# Side-chain edits in a minibinder against a Nisaea amidohydrolase family protein

Target sequence: MTLAAAIDCHMHIFGSAEAYPFDPERRYAPAPAEAERYWTSLAGTPVCRAVIVQPSVYGTDNSCLLDALASMSGRARGVAVLQPEDLDDAVLAGLHASGVRGLRLNTLSNPTGGRPLEETLVEIDAALAGSGWHIQVFCAPRDFDFLTKQQQNLSGALVLDHFGFLPPDSRESERAALLRLVGEGAWIKLSGTDRLTRGNDAAWFADLANEIAEVASDRILWGSDWPHTPLHTDPLPDPAESVPSRDVDTGGLFHAAKTWFPDAGIARKCFLENPAWLYDFPI

Starting binder sequence: MDLLRRFTAREILRMLKRGRFFSEREAEELFELVRSAESEEFFRDFSGREVRSFKALLNKNLRFLSR

Backbone model:
Amino acid sequence: MTLAAAIDCHMHIFGSAEAYPFDPERRYAPAPAEAERYWTSLAGTPVCRAVIVQPSVYGTDNSCLLDALASMSGRARGVAVLQPEDLDDAVLAGLHASGVRGLRLNTLSNPTGGRPLEETLVEIDAALAGSGWHIQVFCAPRDFDFLTKQQQNLSGALVLDHFGFLPPDSRESERAALLRLVGEGAWIKLSGTDRLTRGNDAAWFADLANEIAEVASDRILWGSDWPHTPLHTDPLPDPAESVPSRDVDTGGLFHAAKTWFPDAGIARKCFLENPAWLYDFPI
Amino acid sequence: MDLLRRFTAREILRMLKRGRFFSEREAEELFELVRSAESEEFFRDFSGREVRSFKALLNKNLRFLSR
């Protein structure tokens, strides 16, 4: 059975620096990457909806995200970044009406200002209670045991970025901890293979995707991570200088991910049904 | 009300958080319970925050099933 529609659960939009100034604490200045180029990059795939995730370079200024959501006329949903003290019912309702469905914590690129992850997670969960939103974390394998414990106390879903940032050269204990975390309730974005790769490891990612599906088939998601910003390990120029996106075949990433799940039921969950539920897309 | 005989409110909340897709009949039974006088006993160990989260996730499930 051919997959007739798919949802990309993780991509970014960057506008011009004049219209959307970067956070002063940013690590780099990405070149613009807007909706027309995004949809062109996935031409020839069944991807027809997207989730726009607030990138670290904009901090808590979600204006570029919100403008992109408006321009896509219901084909997109959002994951924003805000401080817990800035969340109240009116702010949540406005963001929800704009298509936002979750908040992101990024423990790798933008540390929590020296505050423990535990404290920040508790505060955000309290602020989101009753909203139906999820908390999305960009974390590292060292966080898996902590998150496995903490997710039991969250009022909504927990979503892991990019295979939990587990690379092919990881320890077996880290892989096992990831499988426990997702098996016990966490959702996961099977995304960022271009970011995680050590070379010649396509089979490793396919095997891991299938192990994850065995324990969490109702909670797997795919994402492109377009427009493929610099790797966390790349030497970066002066933050004032514009940095182009990496040259990655985004459609090729989709087709590779499609091959992970020859079972049409699992593929439909990963690319369509699971994200439709999580992000409130009609299907 | 088979769902209510088998699972507590807290167990059902955990299922809702995991993307569990209830049958249309089960979701309708939960929706009717939540609106009924029996909801106070069903949620007796829940905070107001937890009740709101349950209702939000249940509504999410109902919208998904009704498409």

The target is an amidohydrolase family protein from Nisaea, possibly a single domain of it. Residues numbered up to 67 below are the binder's, and higher numbers are the target's. The binder's helix 1 initially meets the Leu154–Gly156 loop, Trp187 and Arg219, while helix 4 runs from Ala126 and Gly130 to Trp277 and Asp280.

All structures and binding outcomes here come from a prediction model, and none from an assay. Each variant is compared with the baseline, the best design so far.

## 1. N61F

N61F, in helix 4, greatly underperforms in silico. Asn61 only grazes the target's Trp277, and with phenylalanine the model finds no reliable binding arrangement. A rigid aromatic ring may be too bulky here.

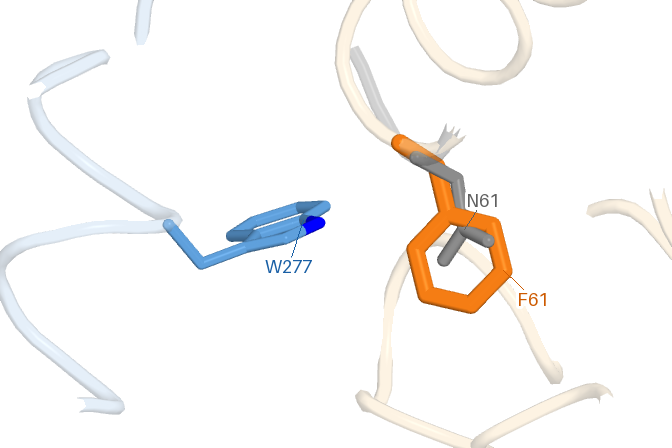
N61F beside Trp277, overlaid on the baseline pose, with the old side chain gray, the new one orange and target residues blue. Dashes in these pictures mark polar contacts in a single prediction; only those that persist from model to model count as bonds in the text.

## 2. L13F + F64Y

L13F + F64Y is predicted to bind more tightly and becomes the baseline. In helix 1, Phe13 rests against Ser155, where leucine made no lasting contact. In helix 4, Tyr64 retains phenylalanine's packing against Ala276, Trp277 and Ile283, though not Glu273. The added contact at Ser155 may help, but the edits' contributions cannot be separated.

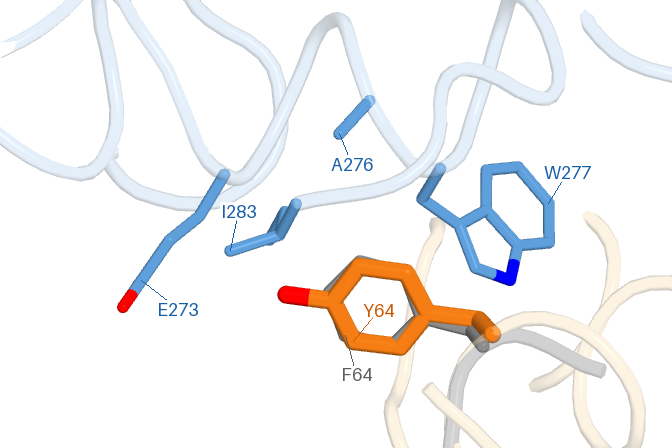
F64Y with Glu273, Ala276, Trp277 and Ile283.

## 3. F13N + K17W + S53T

Predicted binding is much weaker for F13N + K17W + S53T. Asn13 trades packing on Ser155 for a hydrogen bond to its backbone. Trp17, also in helix 1, spreads over Gly132, Trp133, Ala157 and Trp277 but loses lysine's bond to the Leu154 backbone. Thr53, in helix 4, still bonds to Gly130 but leaves Ser155.

The binder shifts, Arg18 and Arg49 change partners, and Lys60 loses its bond to Leu278. The new contacts apparently fail to compensate.

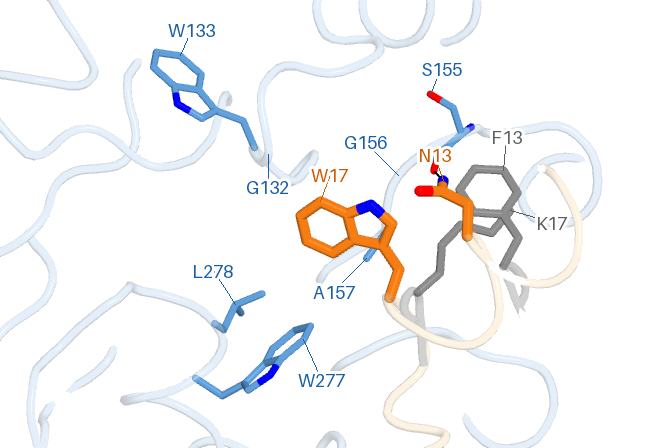
K17W and F13N with Gly132, Trp133, Ser155, Gly156, Ala157, Trp277 and Leu278.

## 4. R18A + S53A

R18A + S53A is predicted to be harmless but no improvement, so the baseline stays. Ala18, in helix 1, gives up arginine's contacts with Glu184 and Gly185 while still touching Arg219. Ala53 loses serine's hydrogen bond to the Gly130 backbone, and the binder's Ala56 now meets that glycine. Both original side chains seem dispensable, unless the effects cancel.

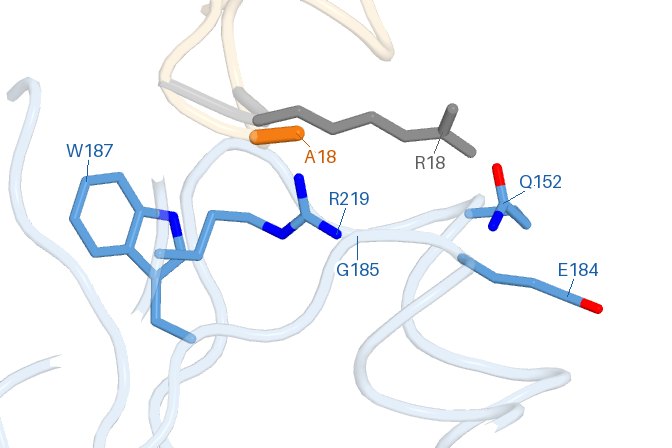
R18A with Gln152, Glu184, Gly185, Trp187 and Arg219.

## 5. K17E + R18Y + K60R

By the model, K17E + R18Y + K60R is far less likely to bind, and no dependable pose emerges. Glutamate cannot replace Lys17 as a hydrogen-bond donor to Leu154, and tyrosine puts a ring beside Arg219. Arginine preserves the charge of Lys60, in helix 4, but perhaps not its fit to Asp280 and the backbone of Trp277 and Leu278. Any of these could be responsible.

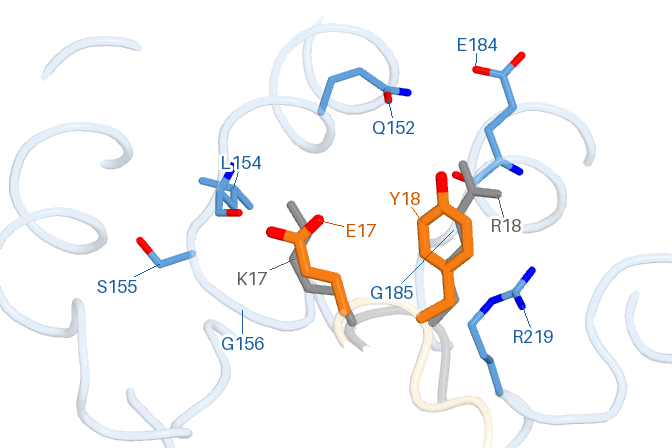
R18Y and K17E near Leu154, Gly156, Glu184 and Arg219, overlaid on the baseline pose.

## 6. G19A + S53A + K60R

G19A + S53A + K60R is predicted to be very harmful. Gly19, in the loop after helix 1, lightly brushes Trp187 and Trp277 in the baseline, but the variant cannot be placed with confidence. Since S53A was tolerated in variant 4, suspicion falls on a stiffened loop or on arginine's broader tip at position 60.

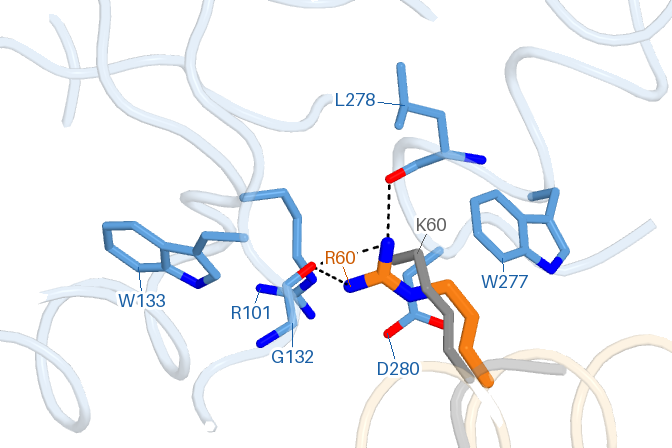
K60R with Arg101, Gly132, Trp133, Trp277, Leu278 and Asp280.

## 7. F21V + K60Y + R67I

F21V + K60Y + R67I underperforms severely in silico, leaving the pose uncertain. Of the loop residues, Phe21 has no stable target contact in the baseline and Arg67 lies against Pro282. Tyrosine cannot reproduce the Lys60 salt bridge to Asp280, a plausible cause, although the edit is not isolated.

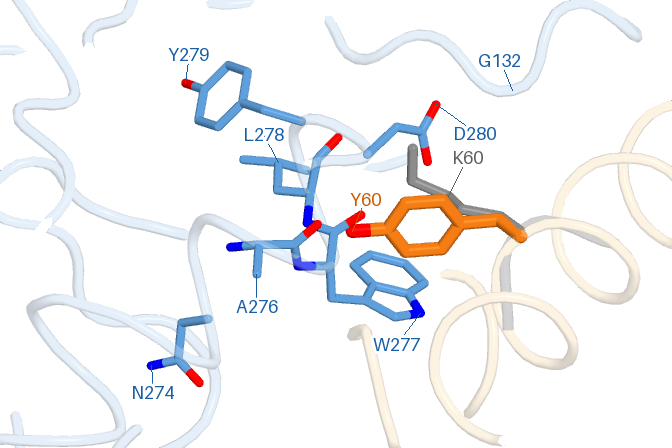
K60Y near Trp277, Leu278 and Asp280, overlaid on the baseline pose.

## 8. R18A + F31R + R63T

R18A + F31R + R63T outperforms the baseline in silico and replaces it. Ala18 leaves Glu184 and Gly185, stays against Arg219 and now hydrogen-bonds to it through its own backbone. Ala56 again meets Gly130. Position 31, in helix 2, makes no steady target contact either way, and Thr63, in helix 4, forfeits a salt bridge to Asp280. Removing a positive charge beside Arg219 might help, but R18A brought no gain in variant 4, so the cause remains open.

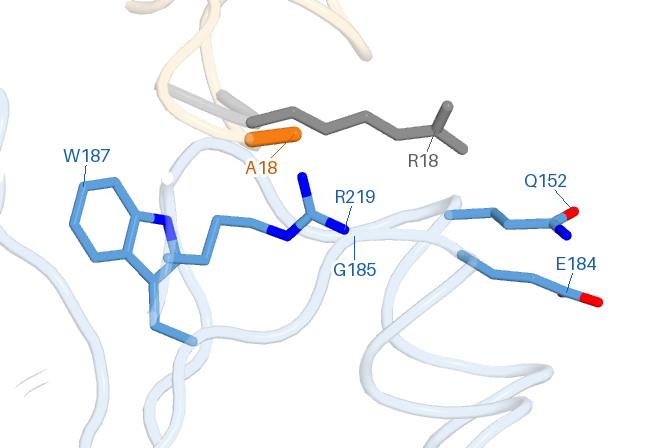
R18A with Gln152, Glu184, Gly185, Trp187 and Arg219.

## 9. R49Q + S53R

The helix 4 pair R49Q + S53R is predicted to bind more weakly. Gln49 keeps arginine's packing on Ala126 and Ala129 and adds a hydrogen bond to Asp125. Arg53 exchanges the Gly130 bond for a salt bridge to Asp125 and bonds to Leu128, Ser131, Trp133 and Ser155. This richer network does not explain the decline, though burying a large charged group may be costly.

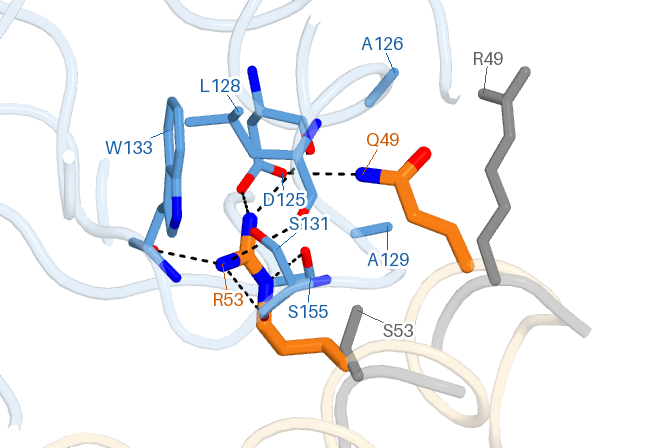
S53R and R49Q with Asp125, Ala126, Leu128, Ala129, Ser131, Trp133 and Ser155.

## 10. R20E + A37G + S53A

With R20E + A37G + S53A, predicted binding is far weaker. Glu20, in the loop after helix 1, forms a salt bridge to Arg219, where arginine had no regular partner. Ala53 again loses the Gly130 bond, and position 37 stays off the interface. The contacts offer little explanation, but glycine could destabilize helix 3.

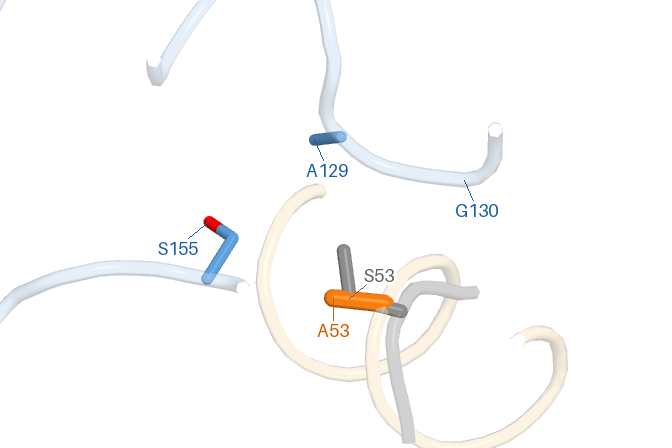
S53A with Ala129, Gly130 and Ser155.

## 11. R49D

R49D alone is predicted to be highly harmful, and no convincing complex forms. Arg49 lies across Ala126 and Ala129. Aspartate is probably too short to cover them, and its charge may be repelled by the nearby Asp125.

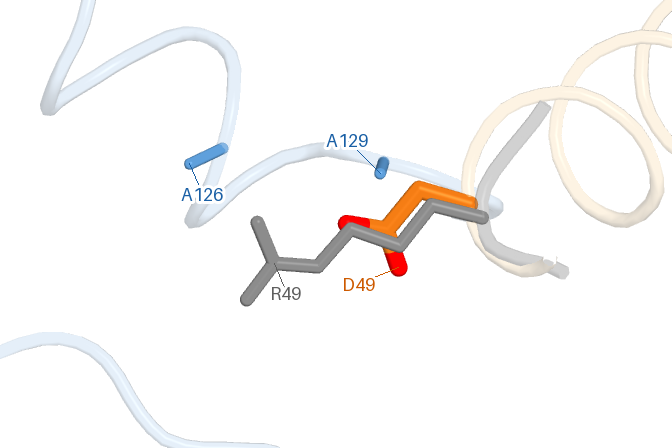
R49D near Ala126 and Ala129, overlaid on the baseline pose.

## 12. R49F

The model rates R49F much less likely to bind, again without a trustworthy pose. Hydrophobicity alone therefore seems insufficient against Ala126 and Ala129. The patch may prefer a long, flexible chain with a polar end, as arginine and glutamine both provide.

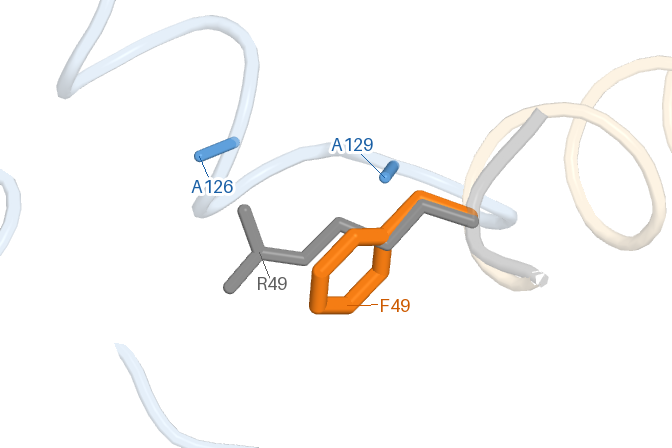
R49F with Ala126 and Ala129.

## 13. F13H + A18L + R52H

F13H + A18L + R52H is predicted to bind far more weakly, with no well-defined placement. Histidine makes the ring facing Ser155 smaller and more polar, and leucine adds branched bulk beside Arg219. Arg52, in helix 4, only skims Ala129 and Gly130 in the baseline. No single edit can be blamed.

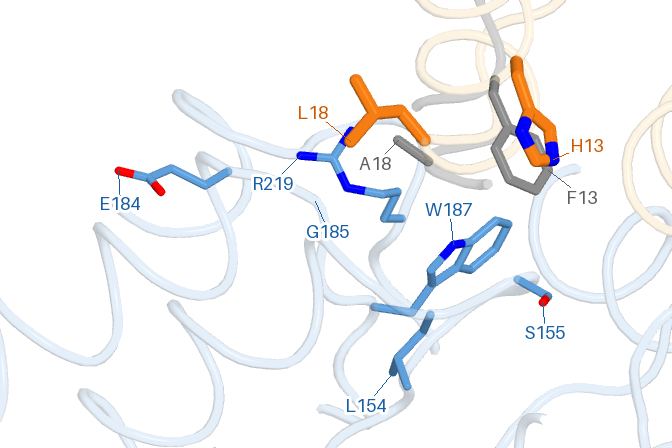
A18L and F13H with Leu154, Ser155, Glu184, Gly185, Trp187 and Arg219.

## 14. R20E + Y64F

R20E + Y64F underperforms in silico. Glu20 again pairs with Arg219, and Phe64 covers Ala276, Trp277 and Ile283 just as tyrosine does. The contacts leave the loss unexplained, but both variants with Glu20 decline, which suggests that its salt bridge offers little benefit.

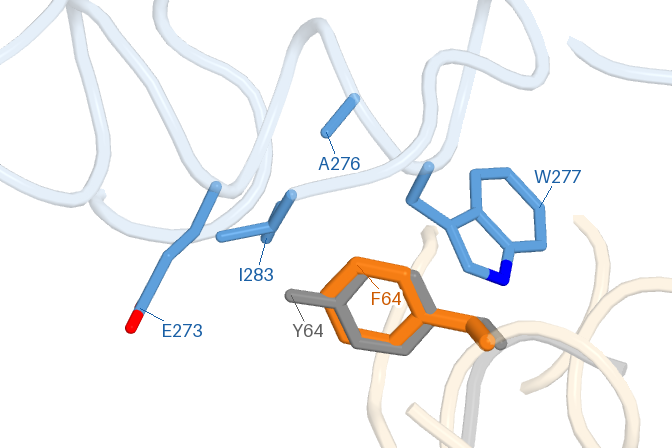
Y64F with Glu273, Ala276, Trp277 and Ile283.

## 15. N61L

Predicted binding is much stronger with N61L, which becomes the baseline. Asn61 packs against Trp277 in the preceding baseline, whereas leucine only grazes it. The new contacts arise at Arg20, which forms a salt bridge with Glu273 and a hydrogen bond to its backbone. The effect is therefore probably indirect: leucine, helix-favoring and less bulky than phenylalanine, may steady the binder and help position that loop.

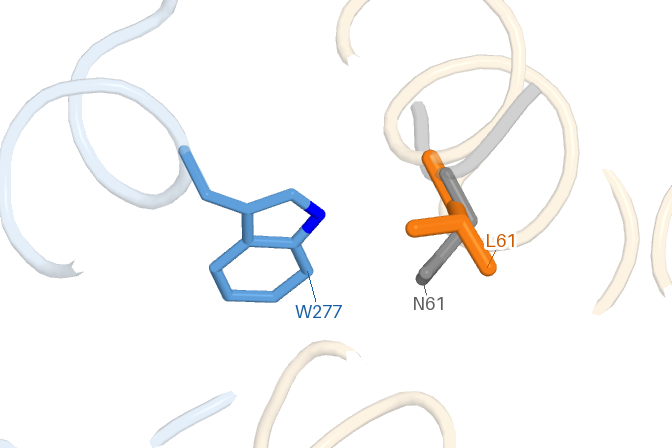
N61L beside Trp277.

## What the target wants from a binder

Variant 15 is the best design overall, carrying L13F + R18A + F31R + N61L + R63T + F64Y. It is predicted to bind much more tightly than the starting binder, with a confidently modelled interface.

Final binder sequence: MDLLRRFTAREIFRMLKAGRFFSEREAEELRELVRSAESEEFFRDFSGREVRSFKALLNKLLTYLSR

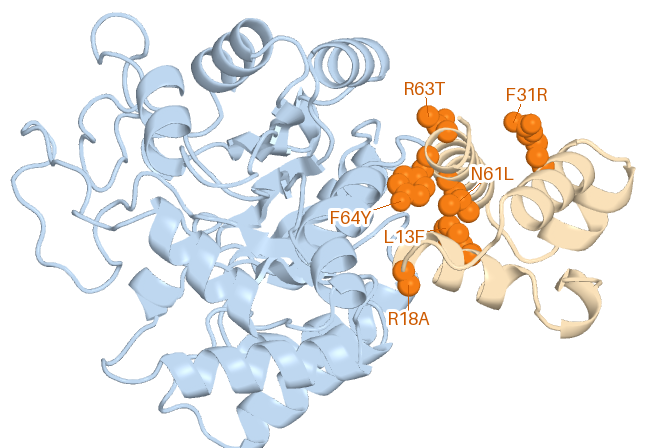
The final complex, with the target pale blue, the binder pale orange and side chains that differ from the start as orange spheres.

The predictions favor lysines that donate hydrogen bonds to the target's backbone: Lys17 to Leu154, and Lys60 to Trp277 and Leu278, with a salt bridge to Asp280. Every variant replacing either declines sharply, though always alongside other edits. The best design also places aromatic rings at position 13, against Ser155, and position 64, against Ala276, Trp277 and Ile283. Small residues appear to suit position 18, beside Arg219, and position 53, beside Gly130, while Arg20 complements Glu273.

The clearest evidence comes from single edits, which favor arginine at position 49 and leucine at 61. The predictions argue against phenylalanine at either position and aspartate at 49. More tentatively, they discourage glutamate at 20 and large side chains at 53, even when these add contacts.